# Editing an antibody against an HMA domain

The target is an HMA domain-containing protein from Candidatus Schekmanbacteria, possibly just one domain of it: METTLSVDGMSCMHCVNKVTKIISGFKSAKEVKVDLDKKEAKFNFDESAVDLNNIIGAIKKAGFEASKK

The starting binder is an antibody Fv: VH: QVQLVQSGAEVKKPGSSVKVSCKASGGSFSDYGISWVRQAPGQGLEWMGRIFPRYGTANYAQKFQGRVTITADKSTSTAYMELSSLRSEDTAVYYCAREGYVSTSRGYHFFLDVWGQGTAVTVSS VL: DIQMTQSPSSLSASVGDRVTITCRASQSIDSDLSWYQQKPGKAPKLLIYAASSLQSGVPSRFSGSGSGTDFTLTITSLQPEDFATYYCQQDYSSLFTFGQGTKVEIK

Here is the predicted structure of the unmutated complex.
């Protein structure tokens, strides 16, 4: 399943890296692309293996705003 | 091809401020972070902070929060580091360095791949 | 802050020796570590990034290894020009930190 999250609070490549690492830490997440200018994170995941809300929650715990677009 | 050229040595009195410049040439300026690193005589390297010129975002090491200001002027491809309330312990060589990066499937790795020549700042009464 | 502790603080070795310098992080930093060489009066020079990737133009006698908390820089055949101080630096946090340095002296 392909999804796009809105991610607010990113202001440099280190923020992009942090969000990328969080999403990539979920085993089923693939093709993770985080765009600083668009304030978006795009990735593929197996929704039978992972709850998207867990991914969103991890991003929020790291200090960003995140929601499904 | 990327080169960073810093402003010249400075002698300052305690309590004053210093502003060091770092001019980039031979490559894109706004797409890379510029770090500032200092080295007191006979001591190791100490990271102070960075500016990300494209977005104007700066980050500071906790030790320097409140005393250091790092800025950039994209029109001149120049970064600046200003350190206030100088003390003798601030006597050091101050370096700017470009934050290079590589992407991986799991994120990014960052490193300081191009360094300026250093600016000696002496704080004495 | 993530503290980086290098050992030894200094060492002496002969030309041709194998030299090993270690760097320990106060927490896991995955492979987010770089090594720099600094000669007296000069700016530091990047040797290795991502724990083990050799920067372009760096001699192959330099190598890096490790992940997590323990990292190693190895020089397999020490040359006279390798007299320098070596620093590790983590990029796991956006707030970079350096180790305190290891001075390598050639007998």
């Amino acid at each position: 399943m392909e999804t796009t999250l809105s991610v607010d609070g990113m202001s440099c490549m280190h923020c992009v890296n942090k969000v990328t690492k969080i999403i990539s830490g979920f085993k089923s997440a693939k093709e993770v692309k985080v765009d600083l200018d668009k304030k978006e994170a795009k990735f593929n995941f197996d929704e039978s293996a992972v709850d998207l809300n867990n991914i969103i929650g991890a991003i929020k715990k790291a200090g960003f705003e995140a929601s499904k677009k | 091809q990327v080169q960073l050229v810093q402003s010249g040595a400075e002698v300052k009195k305690p309590g004053s401020s210093v502003k060091v410049s770092c001019k980039a040439s031979g490559g894109s300026f706004s797409d890379y972070g510029i770090s500032w690193v200092r080295q007191a005589p006979g001591q190791g390297l100490e990271w102070m902070g960075r500016i990300f010129p494209r977005y104007g975002t700066a980050n500071y090491a906790q030790k320097f929060q409140g005393r250091v200001t790092i800025t950039a002027d994209k029109s001149t491809s120049t970064a600046y580091m200003e350190l206030s309330s100088l003390r003798s312990e601030d006597t050091a060589v101050y370096y700017c360095a470009r934050e290079g990066y590589v992407s991986t499937s799991r994120g990014y790795h960052f490193f300081l791949d191009v360094w300026g020549q250093g600016t000696a700042v002496t704080v004495s009464s | 802050d993530i503290q980086m502790t290098q050992s030894p603080s200094s060492l002496s070795a002969s030309v041709g020796d194998r030299v090993t310098i270690t760097c320990r992080a106060s927490q896991s930093i995955d492979s987010d570590l770089s090594w720099y060489q600094q000669k007296p009066g000069k700016a530091p020079k990047l040797l290795i990034y991502a724990a083990s990737s050799l920067q372009s133009g760096v001699p192959s006698r330099f190598s890096g290894s490790g992940s997590g908390t323990d990292f190693t820089l190895t020089i397999t055949s020490l040359q006279p020009e390798d007299f320098a101080t070596y620093y590790c630096q983590q990029d796991y946090s956006s707030l970079f930190t350096f180790g305190q340095g290891t001075k390598v002296e050639i007998k």

Antibody residues carry H: (heavy) or L: (light) and are numbered sequentially along each chain; target residues have no prefix. Every structure and binding outcome here is computed by a model, not measured.

The site combines a helical face (Met13, His14, Val16, Asn17, Lys18, Thr20, Lys21, Ser24) with loop residues (Met10, Ser11, Cys12, Glu31, Val32, Leu36, Asp37). CDR-H2 mainly meets the loops, while CDR-H3 and the light chain meet the helix. Each variant is made from the running best, initially the starting design.

Variant 1 is H:Tyr55→Leu/H:Thr57→Ile/H:Gly107→Ser/H:Tyr108→Gly. In CDR-H2, H:Tyr55 rests against Leu36 and hydrogen-bonds to Asp37, while H:Thr57 bonds to the Ser11 backbone. In CDR-H3, H:Gly107 skims the helix and H:Tyr108 covers Met13, Val16 and Asn17. Due to these edits, the predicted interaction is severely undermined. No reliable pose emerges; losing both polar bonds and aromatic packing is a plausible cause.

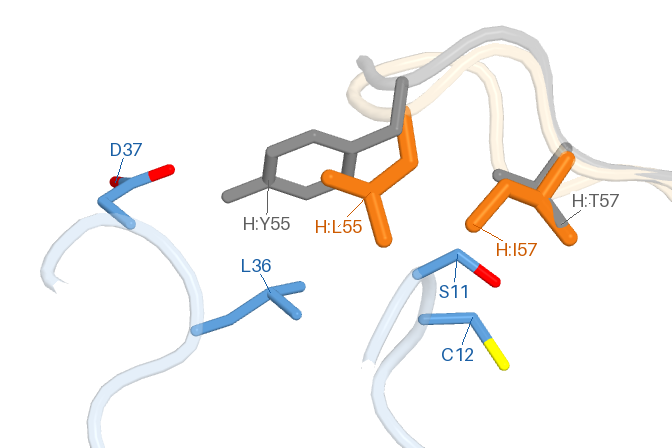
H:Tyr55→Leu/H:Thr57→Ile overlaid on the earlier pose, with old side chains gray, new ones orange, and target Ser11, Cys12, Leu36 and Asp37 blue. The close-ups each come from a single predicted structure, whose polar contacts are dashed; a bond that most other predictions lack is treated as absent in the text.

Variant 2 is H:Tyr55→His/H:Ser105→Thr/H:Tyr108→Leu/L:Asp32→Glu. Besides the same two tyrosines, it changes H:Ser105, which grazes Ser24, and L:Asp32, which salt-bridges to Lys21 from CDR-L1. Scoring places its predicted binding below the running best. The salt bridge survives, but H:His55 lacks the Asp37 bond and H:Leu108 misses Val16; either loss may contribute.

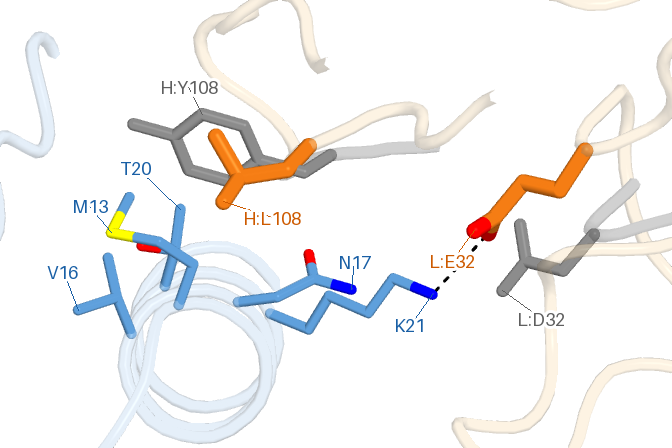
H:Tyr108→Leu/L:Asp32→Glu with Met13, Val16, Asn17 and Lys21.

Variant 3, H:Ser105→Pro, changes only the CDR-H3 serine beside Ser24. Evaluated for its effect on binding, it is predicted to be neutral. The proline backbone bonds to Ser24, while H:Phe52 loses contact with Met13. This peripheral position apparently accepts a more rigid residue.

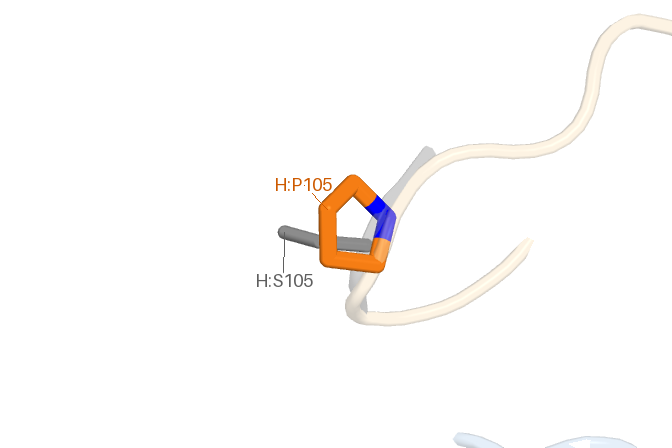
H:Ser105→Pro, with no target residue near enough to draw.

Variant 4, H:Tyr55→Asp, replaces the ring that meets Leu36 and Asp37. Due to this edit, the modelled interaction is undermined. The pose is uncertain, but a short acid would probably give up packing against Leu36 and put negative charge near Asp37.

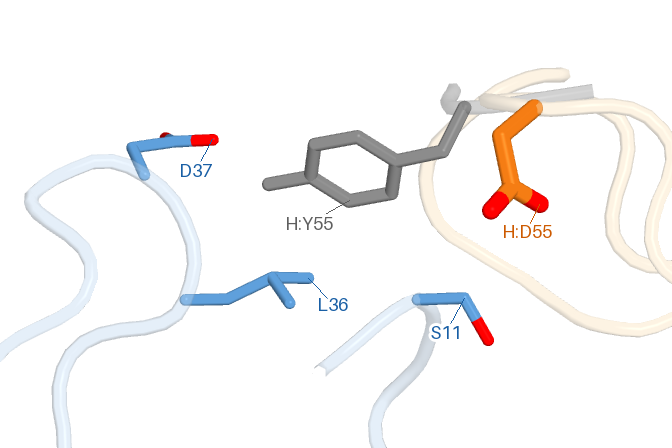
H:Tyr55→Asp with Ser11, Leu36 and Asp37.

Variant 5 is H:Tyr55→Ile/H:Tyr108→Phe/L:Ser94→Thr/L:Phe96→Val. The tyrosines lie against Leu36 and the helix respectively, and both CDR-L3 residues touch His14. Scoring puts its expected binding far below the running best. The model finds no dependable pose. Replacing two rings with smaller, branched side chains may leave gaps, though no edit can be singled out.

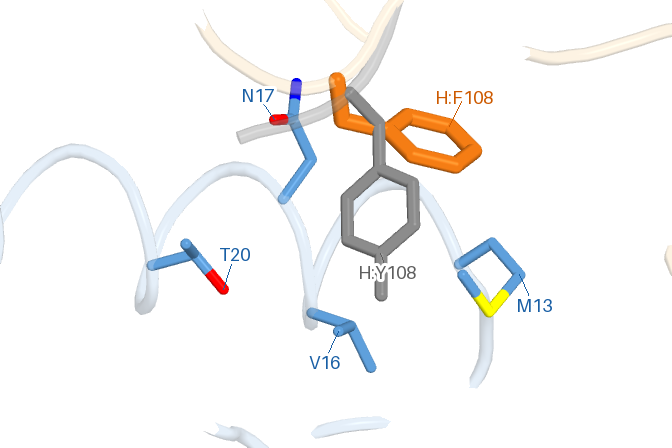
H:Tyr108→Phe overlaid on the earlier pose, with Met13, Val16, Asn17 and Thr20.

Variant 6, H:Tyr108→Trp, enlarges the residue that covers Met13, Val16 and Asn17 and bonds to Asn17 through its own backbone. The computed call on binding is neutral. Tryptophan keeps all these contacts, which likely explains the result. Elsewhere, H:Ser105 reaches Glu31 and Val32, and H:Thr57 loses its packing against Ser11.

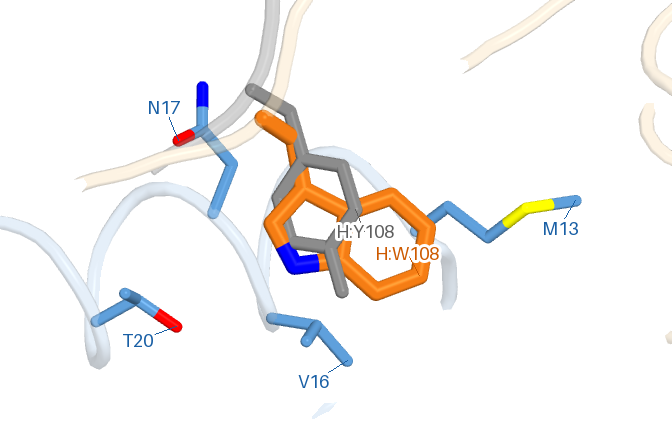
H:Tyr108→Trp with Met13, Val16, Asn17 and Thr20.

Variant 7 is H:Arg54→Ser/H:Ser105→Tyr/H:Tyr108→Phe/H:Phe110→Tyr. H:Arg54 forms a salt bridge with Asp37; the others line the helix, with H:Phe110 against Met13, His14 and Asn17. Due to these edits, the predicted interaction is greatly weakened, with no trustworthy pose. Serine cannot keep the salt bridge, and a hydroxyl added at H:110 may fit poorly.

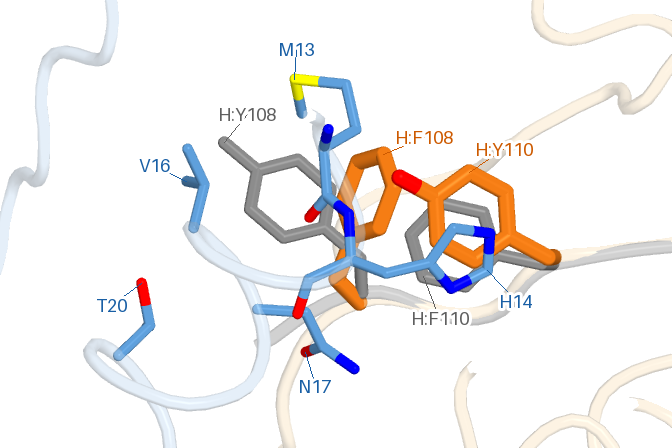
H:Tyr108→Phe/H:Phe110→Tyr overlaid on the earlier pose, with Met13, His14, Val16 and Asn17.

Variant 8, H:Gly33→Glu, adds a side chain at a CDR-H1 position with no consistent target contact. Scoring places its predicted binding above the running best, and the edit is carried forward. The glutamate hydrogen-bonds to His14, joining H:Arg50 and H:Glu99. A carboxylate suits the NH of a histidine ring, and this gain probably outweighs the accompanying loss of contact between H:Phe52 and Met13.

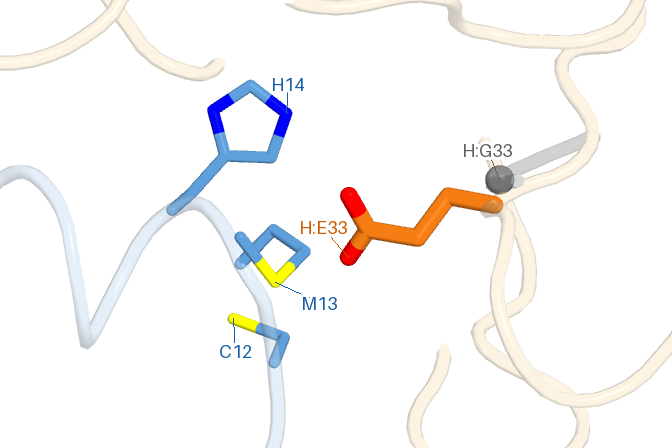
H:Gly33→Glu with Cys12, Met13 and His14.

Variant 9 is H:Glu33→Asp/H:Phe52→Asn/H:Arg106→Gly/L:Asp91→Ser. H:Glu33 bonds to His14, H:Phe52 lies against Cys12 and Leu36, H:Arg106 brushes the helix, and L:Asp91 makes no lasting contact. The predicted effect on binding is unfavorable. H:Asp33 only grazes His14, H:Asn52 loses Leu36, and H:Thr57 loses its bond to the Ser11 backbone. Aspartate seems too short despite its matching charge, though the other edits may share the cost.

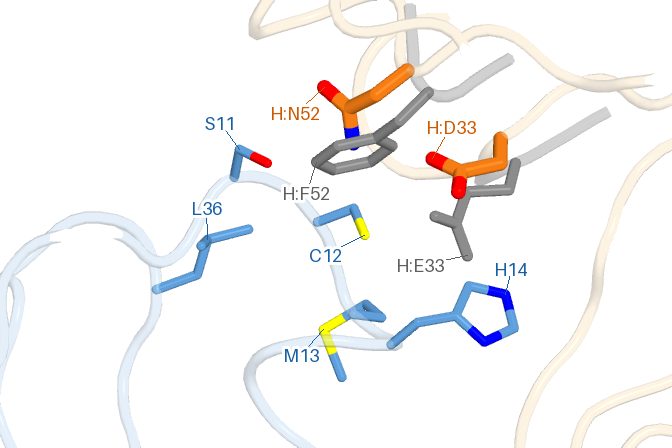
H:Glu33→Asp/H:Phe52→Asn with Ser11, Cys12, His14 and Leu36.

Variant 10 is H:Glu33→Asn/H:Glu99→Tyr/H:Tyr108→Phe/H:Phe110→Asp. Both glutamates bond to His14, and both rings cover Met13 and Asn17. Due to these edits, the modelled interaction is badly undermined. No pose is convincing, plausibly because His14 loses two acidic partners and an aromatic neighbour at once.

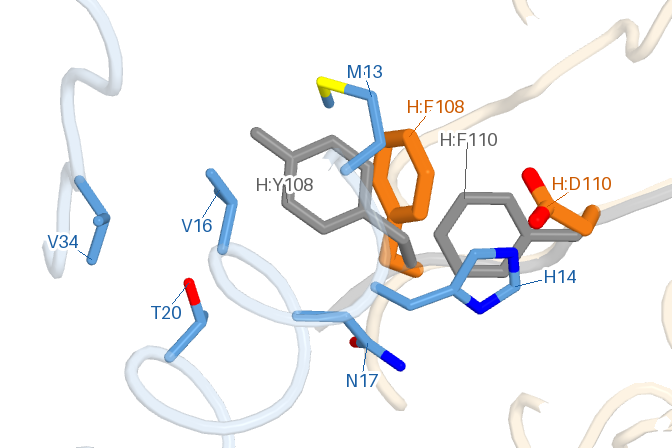
H:Tyr108→Phe/H:Phe110→Asp overlaid on the earlier pose, with Met13, His14, Val16 and Asn17.

Variant 11, L:Ser94→Asp, puts an acid in place of a serine touching His14. Scoring leaves its predicted binding about level with the running best, and it is not adopted. Aspartate keeps that contact without adding a bond, which may be why little changes.

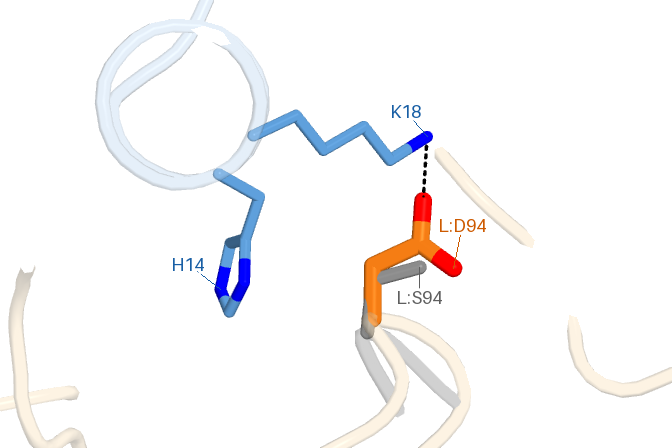
L:Ser94→Asp with His14 and Lys18.

Variant 12 is H:Arg54→Ser/H:Thr57→Arg/H:Tyr108→Ile/L:Ser94→Ile. In order, the old residues engage Asp37, Ser11, the patch around Val16, and His14. The computed call on binding is strongly unfavorable. Without a reliable pose the cause is uncertain, but the Asp37 salt bridge is necessarily gone, and a long arginine may crowd Ser11.

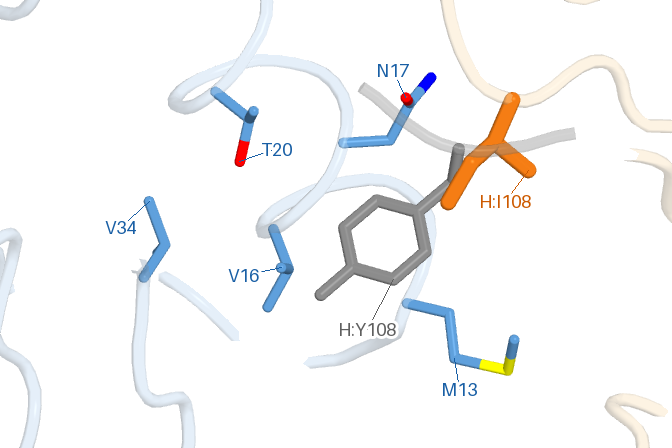
H:Tyr108→Ile with Met13, Val16, Asn17 and Thr20.

Variant 13 is H:Arg50→Gln/H:Phe52→Ile/H:Tyr108→Phe/L:Ser94→Asp. H:Arg50 lies against His14 and bonds to it, H:Phe52 covers Cys12 and Leu36, and the other two touch the helix. Due to these edits, the expected interaction is much weaker, and the pose is unresolved. Since L:Ser94→Asp is neutral alone and H:Tyr108→Phe is conservative, the CDR-H2 edits are reasonable suspects, although neither is isolated.

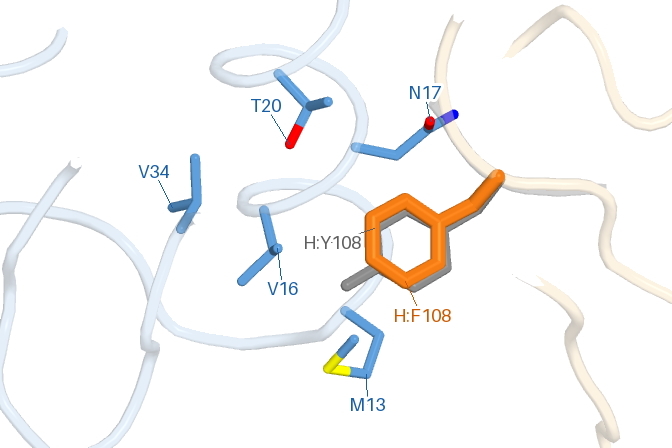
H:Tyr108→Phe with Met13, Val16, Asn17 and Thr20.

Variant 14 is H:Tyr55→Arg/H:Ser105→Pro/L:Ser94→Asp/L:Phe96→Trp. In the running best, H:Tyr55 touches Ser11 and Leu36, the H:Ser105 backbone bonds to Ser24, and both light-chain residues flank His14. Scoring places its predicted binding below the running best. Yet H:Arg55 bonds to the Met10 and Leu36 backbones and salt-bridges to Asp37, L:Asp94 pairs with Lys18, and L:Trp96 still meets His14. The contacts do not explain the decline.

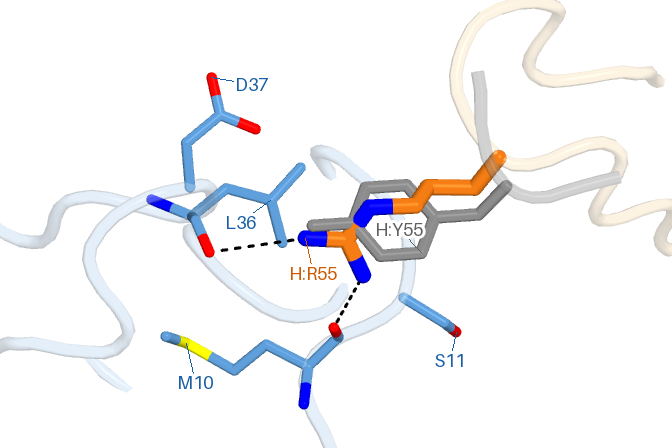
H:Tyr55→Arg with Met10, Ser11, Leu36 and Asp37.

Variant 15 is H:Tyr101→Phe/H:Ser105→Asp/H:Gly107→Asp/L:Phe96→Leu. H:Tyr101 touches Met13, H:Ser105 bonds to Ser24, H:Gly107 skims the helix, and L:Phe96 meets His14. Evaluated for binding, the set is predicted to be strongly unfavorable. H:Phe101 keeps Met13 and H:Asp107 touches Lys21, but the Ser24 bond disappears and L:Leu96 no longer holds His14. That lost ring contact may matter, as may two added acids in CDR-H3.

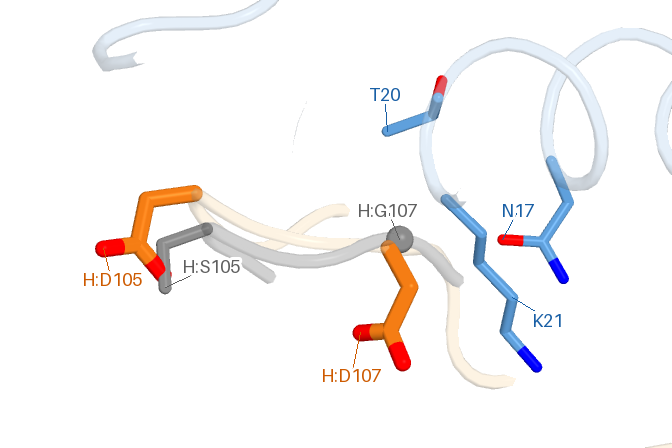
H:Ser105→Asp/H:Gly107→Asp with Asn17, Thr20 and Lys21.

Variant 16 is H:Arg54→Lys/H:Ser105→Pro/H:Tyr108→Val/L:Ser94→Asp. The old residues meet Asp37, Ser24, the Met13, Val16 and Asn17 patch, and His14, respectively. Due to these edits, the predicted interaction is reinforced, and all four are carried forward. H:Lys54 keeps the salt bridge, H:Pro105 rests against Glu31, and L:Asp94 stays on His14. H:Val108 gives up Met13 but retains Val16, Asn17 and the backbone bond. Proline and valine may steady CDR-H3 together, but the contacts show no clear source for the gain.

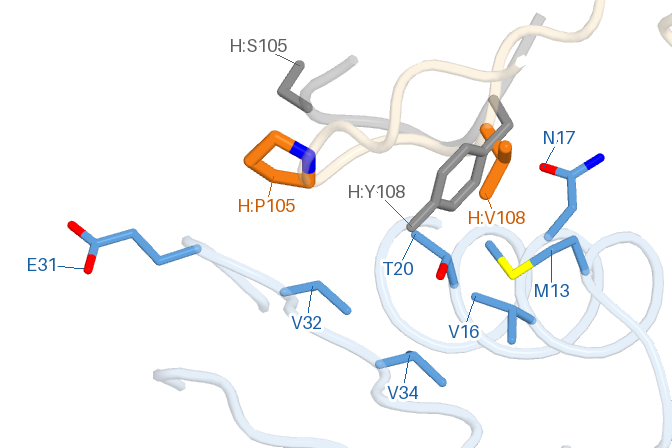
H:Ser105→Pro/H:Tyr108→Val with Met13, Val16, Asn17 and Glu31.

Variant 17, H:Phe110→Glu, replaces the ring lying against Met13, His14 and Asn17. The computed call on binding is strongly unfavorable. The glutamate bonds to His14 and salt-bridges to Lys21, but H:Arg50 and H:Glu99 lose their His14 bonds and H:Pro105 leaves Glu31. The ring probably supplies hydrophobic packing and positions the histidine among its polar partners, and the new bonds appear not to compensate.

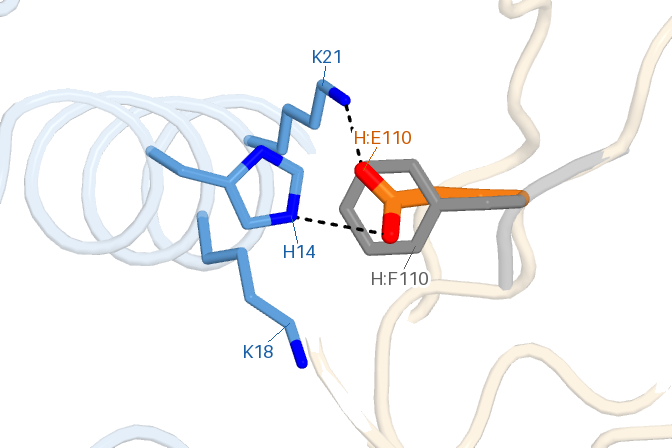
H:Phe110→Glu, the old binder overlaid on the new pose, with His14, Lys18 and Lys21.

The overall best is variant 16, which carries H:Gly33→Glu/H:Arg54→Lys/H:Ser105→Pro/H:Tyr108→Val/L:Ser94→Asp. Its interface is confidently modelled, and it is predicted to bind far better than the start.

Its sequence is: VH: QVQLVQSGAEVKKPGSSVKVSCKASGGSFSDYEISWVRQAPGQGLEWMGRIFPKYGTANYAQKFQGRVTITADKSTSTAYMELSSLRSEDTAVYYCAREGYVSTPRGVHFFLDVWGQGTAVTVSS VL: DIQMTQSPSSLSASVGDRVTITCRASQSIDSDLSWYQQKPGKAPKLLIYAASSLQSGVPSRFSGSGSGTDFTLTITSLQPEDFATYYCQQDYSDLFTFGQGTKVEIK

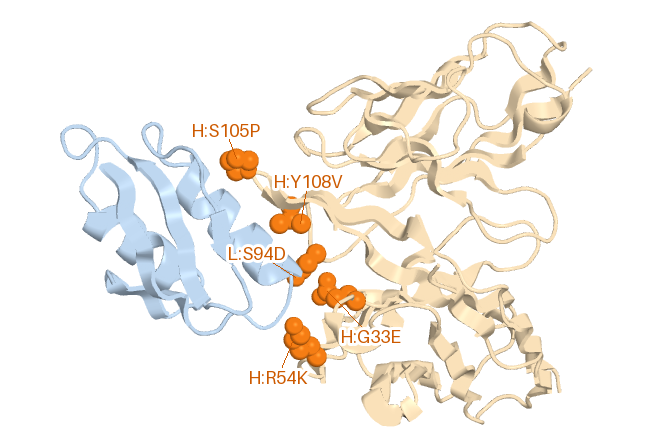
The final complex, with the target pale blue, the binder pale orange, and side chains that differ from the start as orange spheres.

The predictions favor a binder that surrounds His14 with both polar partners and aromatic rings: glutamates at H:33 and H:99, arginine at H:50, and phenylalanines at H:110 and L:96. Single edits support H:Glu33 and H:Phe110; the case for the others rests on contacts and combined edits. At the target loops, they favor a positive residue at H:54 for Asp37, aromatics at H:52 and H:55 over Cys12 and Leu36, and threonine at H:57 for the Ser11 backbone.

There is more freedom at H:108, where tyrosine, tryptophan and valine each cover Val16 and keep the backbone bond to Asn17. H:105 accepts serine or proline, and L:94 serine or aspartate. The predictions argue against acids at H:55 or H:110 and, less directly, against shortening the side chains that reach His14 or Asp37. Extra salt bridges alone do not ensure better predicted binding, especially when they cost existing packing.